The binder, an antibody Fv, covers a mostly helical surface of a DUF3791 domain-containing protein from Lentisphaerota, where nonpolar side chains lie among charged ones beside a basic C-terminal tail. All structures and binding outcomes here are computed predictions, untested by experiment.

Target: MEKKTESEEKLLFTSFCIEEYKAQHGLTGEDVVKLFEKYGVTDYLMAGFDVLHTLGRKMILADIDKFIETRRRKK

Starting design: VH: QVQLKESGPGLVQPSQTLSLTCTVSGFSLTESDVNWVRQATGRGLEWMGGVQYDGSTDYNSALKSRLTITRDTSKSQVFLKMHSLQSEDTATYYCARNDTKFWLLQNTLDAWGQGTTVTVSS VL: DIQMTQSPASLSASLGETVTIECRASEDIDDLLAWYQQKPGKSPQLLIYNTFLHGTGVPSRFSGSGSGTQYSLKINSLQSEDVASYFCQHSYTDVLTFGGGTKLELK

Binder residues are marked HC (heavy chain) or LC (light chain) and numbered sequentially along each chain; unmarked residues belong to the target. Each mutant is compared with the parent sequence, the best design so far.

## HC F102N

In CDR-H3, HC F102 rests against Y21, H25 and L27. With F102N, predicted binding improves, and the mutation is kept. The asparagine hydrogen-bonds to H25, while HC W103 gains a hydrogen bond to D65 and HC L104 reaches H25. A smaller, polar residue may let the loop settle better.

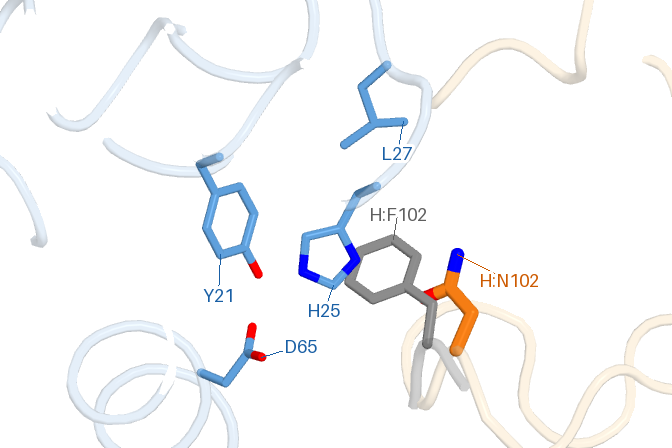
HC F102N near Y21, H25, L27 and D65, with the old side chain gray, the new one orange and target residues blue. Here and below, any dashes link polar atoms that lie close in one sampled model; the text follows the consensus of the predictions, so the two can differ.

## LC N50S

LC N50, in CDR-L2, hydrogen-bonds to R72. The predicted effect of N50S is neutral, so the parent sequence stands. Serine makes the same bond, suggesting that either small polar residue serves.

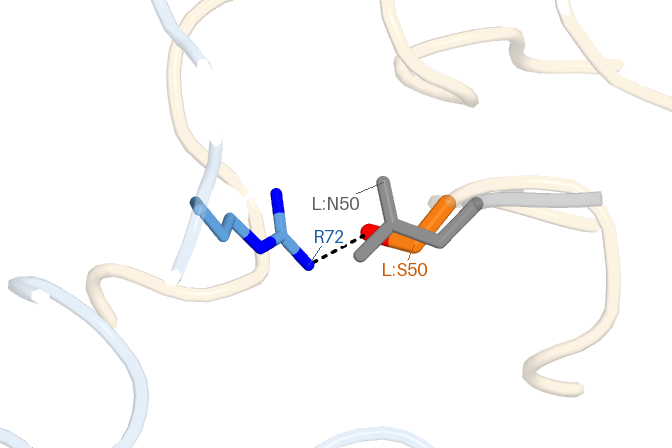
LC N50S beside R72.

## HC W103V

HC W103 hydrogen-bonds to D65 and lies against D65, I68, E69 and R72. With W103V installed, the design is predicted to be a superior binder and becomes the parent sequence. Valine touches D65 and E69, and a backbone hydrogen bond to R72 appears. Shedding the bulky ring probably lets the main chain approach the arginine.

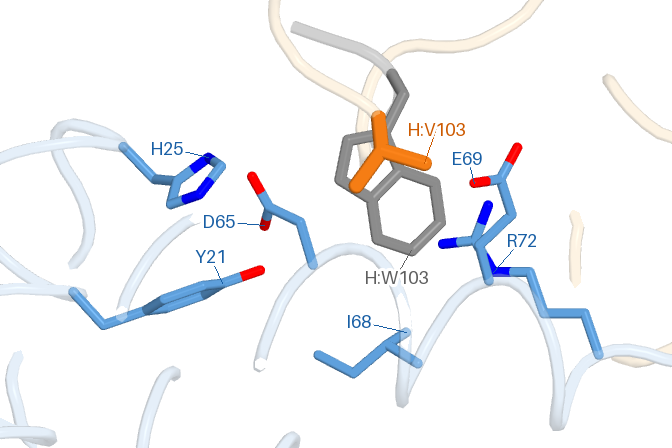
HC W103V with D65, I68, E69 and R72.

## LC S91R

LC S91, in CDR-L3, has no consistent contact with the target. Predicted binding is essentially unaffected by S91R, which is not kept. The arginine finds no partner either, and the bond between HC N102 and H25 disappears at no evident cost.

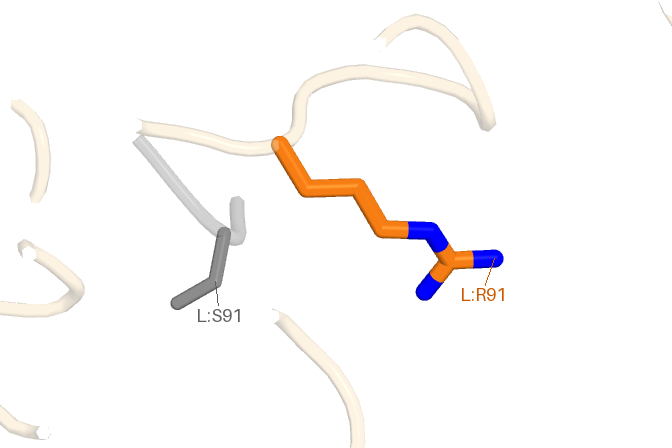
LC S91R, with no target residue near enough to show.

## LC F52W

In CDR-L2, LC F52 sits against K34, L35 and K38. The effect of F52W is a large reduction in predicted binding, and it is dropped. Tryptophan keeps K34 and L35 but trades K38 for target D31, while HC V103 and LC L32 lose contacts with R72. The larger ring seems to fit this helix face poorly, unsettling other loops.

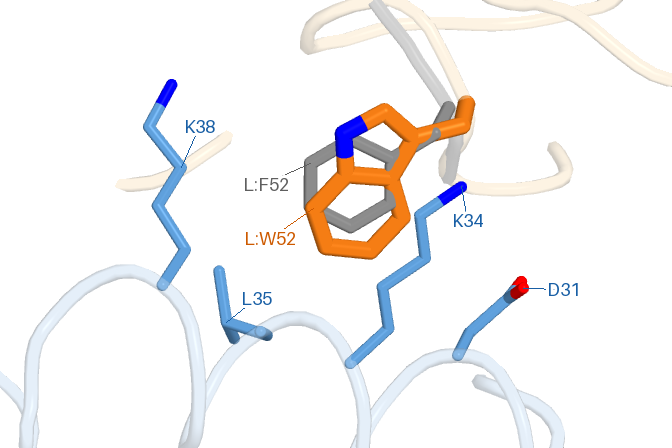
LC F52W against target D31, K34, L35 and K38.

## LC Y92L

LC Y92, in CDR-L3, only grazes K74 and K75. The Y92L mutant is predicted to be an equivalent binder, so tyrosine stays. Leucine rests on R73 while LC L32 loses R72, and the two changes may offset each other.

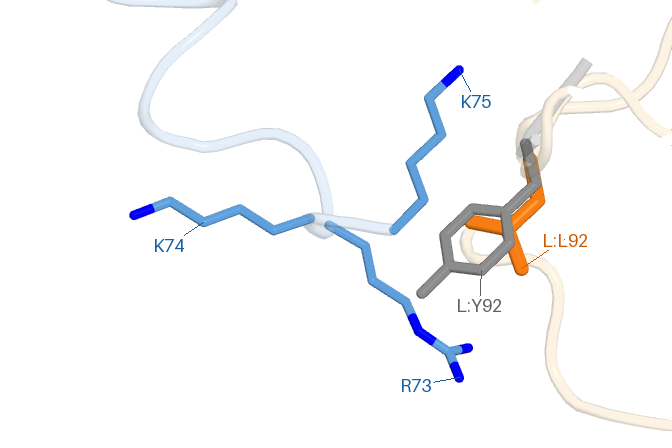
LC Y92L near R73, K74 and K75.

## LC G55K

LC G55, in CDR-L2, makes no lasting target contact. With G55K, predicted binding improves, and the mutation joins the parent sequence. The lysine also makes none, but neighboring LC T56 now hydrogen-bonds to the backbone of G26. The benefit is probably indirect, perhaps because replacing a flexible glycine steadies the loop.

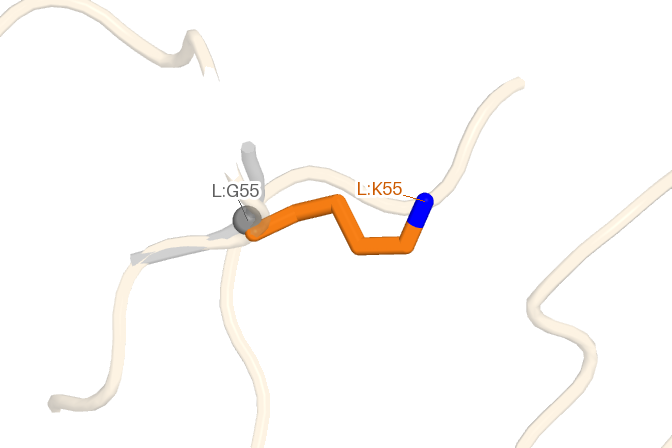
LC G55K, with no target residue within drawing range.

## LC L53W

LC L53, also in CDR-L2, nestles against target L27, D31 and L35. The modelled effect of L53W is a large loss of binding, and leucine is retained. Tryptophan misses L35, and the binder shifts on the target. HC L104 leaves Y21, and LC D28 and LC D30 lose bonds to R73. New contacts with K38, R72 and R73 do not compensate, suggesting that the ring is too large for the original fit.

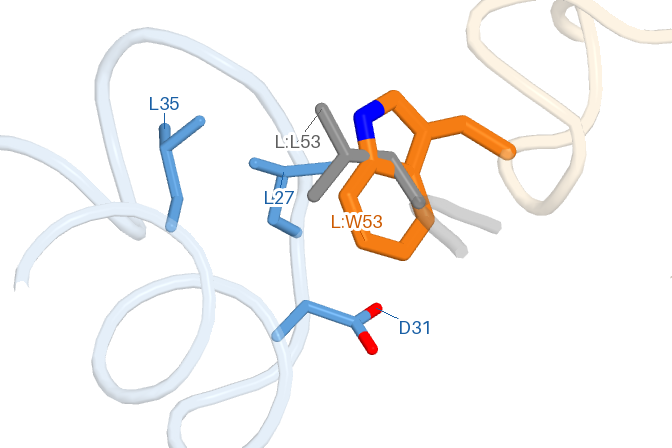
LC L53W with target L27, D31 and L35.

## HC N107Y

HC N107, in CDR-H3, just brushes K74. With N107Y installed, the model predicts a superior binder, which becomes the parent sequence. Tyrosine lies against R73, as HC Q106 and LC L32 now do, and HC Q106 also hydrogen-bonds to it. Salt bridges from LC D28 and LC D30 to R73 are lost. Aromatic rings pair well with arginine, and enclosing this one may be worth more than those charge pairs.

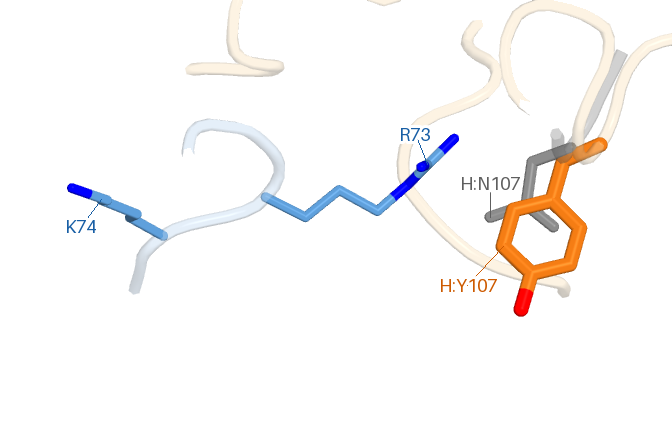
HC N107Y beside R73 and K74.

## HC L104F

HC L104, in CDR-H3, fits against Y21, H25 and L35. Predicted binding suffers greatly with L104F, which is discarded. Phenylalanine keeps these partners and adds I68 and R72, but HC V103 loses D65, and HC Q106 and LC Y92 no longer pack against R73. The extra bulk likely displaces neighboring residues.

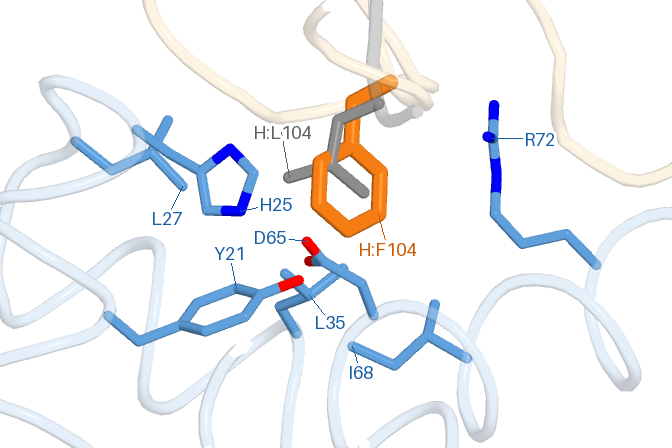
HC L104F among Y21, H25, L35, I68 and R72.

## HC Q106D

HC Q106, in CDR-H3, touches R73 and hydrogen-bonds to it. The effect of Q106D on predicted binding is neutral, and glutamine remains. Aspartate forms a salt bridge with R73, but the packing disappears, as does the backbone bond from HC V103 to R72. Gain and loss appear to balance.

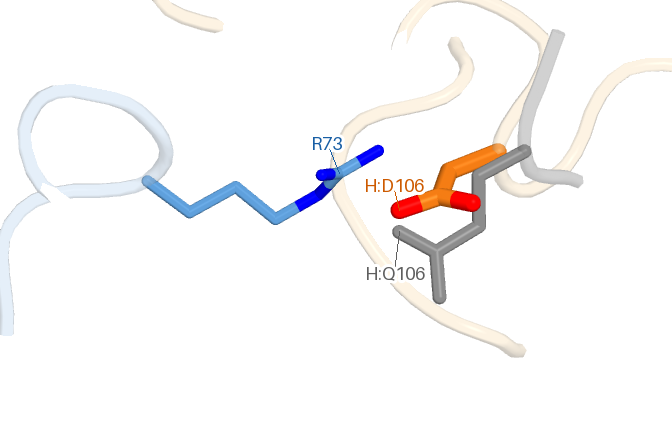
HC Q106D beside R73.

## LC F52L

LC F52 spans K34, L35 and K38 in the parent sequence. F52L gives a far inferior binder in the prediction and is not adopted. Leucine reaches only K34, and HC Q106, HC Y107 and LC L32 stop packing against R73. Both replacements tried here lose K38, so phenylalanine's shape seems suited to bridging all three residues.

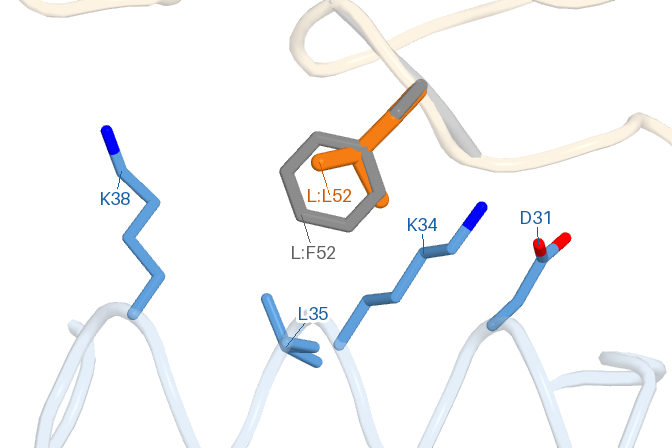
LC F52L with K34, L35 and K38.

## HC V103I

HC V103 touches D65, and its backbone hydrogen-bonds to R72. Predicted binding is about the same with V103I, so valine stays. Isoleucine preserves both contacts and adds I68. Either branched residue apparently leaves room for the backbone bond.

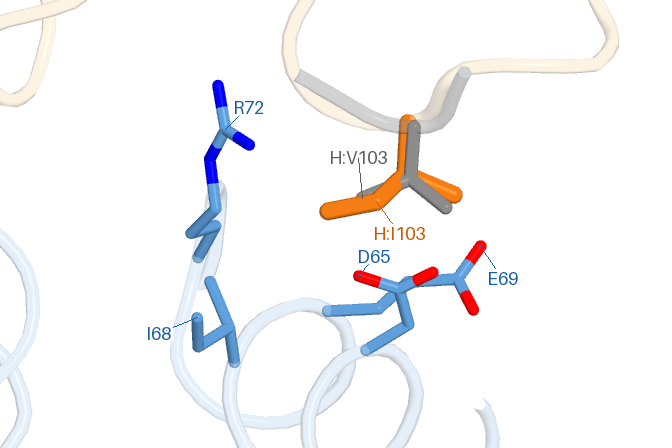
HC V103I near D65, I68 and R72.

## HC L104R

HC L104 contacts Y21, H25 and L35. L104R brings a large reduction in predicted binding and is set aside. Arginine hydrogen-bonds to Y21 and forms salt bridges with D65 and E69, but leaves L35 and puts positive charge near R72. LC D30 and LC L32 gain contacts with R72, while HC V103 loses its bond there and HC Q106 loses R73. As with phenylalanine, a larger residue seems to disturb the loop, and repulsion may add to the cost.

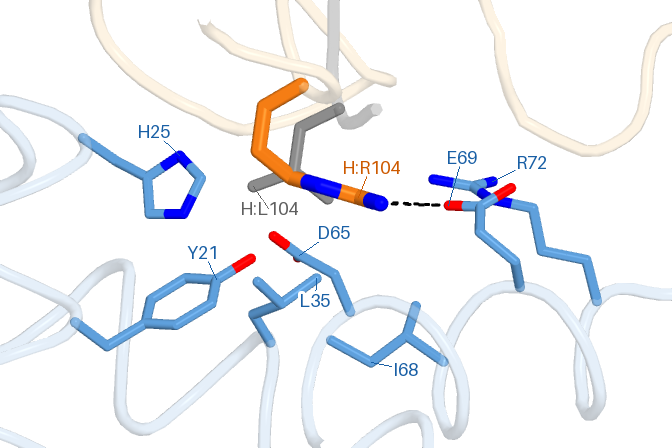
HC L104R among Y21, H25, L35, D65, E69 and R72.

## LC Y49F

Framework residue LC Y49 makes glancing contact with H25 and L27. With Y49F installed, an equivalent binder is predicted, and the parent sequence stands. Phenylalanine only skims L27, so the hydroxyl probably contributes little.

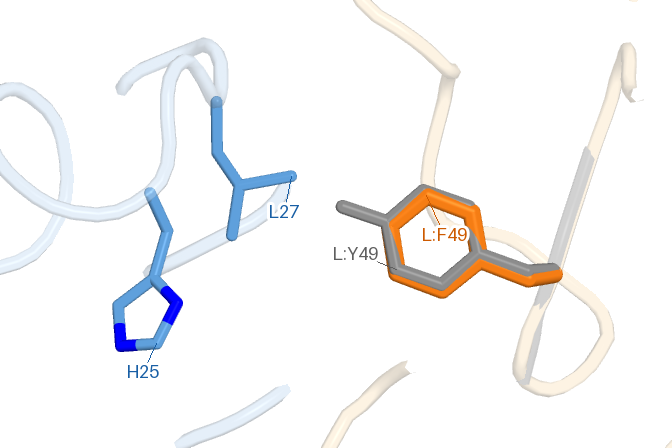
LC Y49F near H25 and L27.

## HC L29I

HC L29, in CDR-H1, has no persistent target contact. Predicted binding is effectively unchanged by L29I, which is not kept. Isoleucine makes no contact either, consistent with a conservative swap outside the interface.

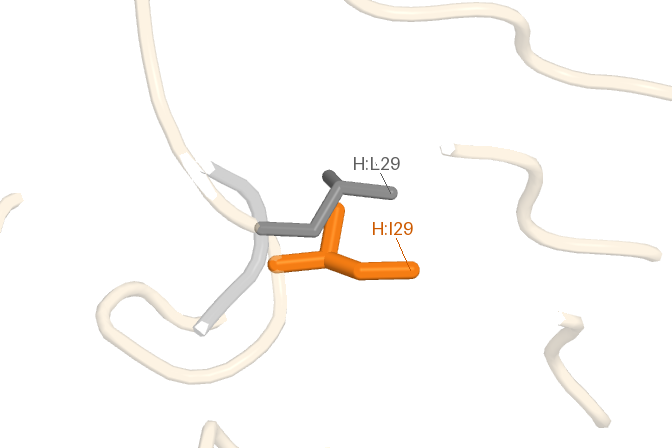
HC L29I, with no target residue close enough to appear.

## What the target wants

The best design combines HC F102N, HC W103V, HC N107Y and LC G55K. Its interface is modelled with confidence, and its predicted binding is far better than at the start.

Final design: VH: QVQLKESGPGLVQPSQTLSLTCTVSGFSLTESDVNWVRQATGRGLEWMGGVQYDGSTDYNSALKSRLTITRDTSKSQVFLKMHSLQSEDTATYYCARNDTKNVLLQYTLDAWGQGTTVTVSS VL: DIQMTQSPASLSASLGETVTIECRASEDIDDLLAWYQQKPGKSPQLLIYNTFLHKTGVPSRFSGSGSGTQYSLKINSLQSEDVASYFCQHSYTDVLTFGGGTKLELK

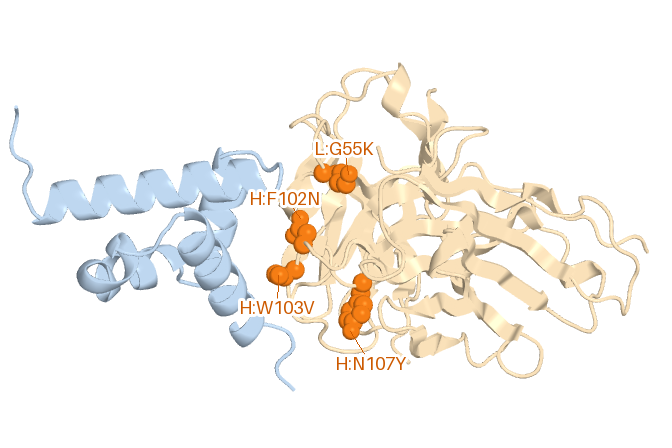
The final complex, with the target pale blue, the binder pale orange and the mutated side chains as orange spheres.

The predictions favor closely sized nonpolar residues around target L35: phenylalanine at LC 52 and leucine at LC 53 and HC 104. Nearby, LC H54 hydrogen-bonds to target D31 and LC D31 pairs with K38, though neither binder position was varied.

In CDR-H3, they favor asparagine at HC 102 facing H25, valine or isoleucine at HC 103 with its backbone bonded to R72, and tyrosine at HC 107 against R73. The tail's arginines also accept polar partners: asparagine or serine at LC 50, and glutamine or aspartate at HC 106. Lysine is preferred to glycine at LC 55, apparently indirectly.

The predictions argue against enlarging LC 52, LC 53 or HC 104, shrinking LC 52, or placing arginine at HC 104. Added contacts and salt bridges offer little when they disturb the fit around L35, R72 and R73.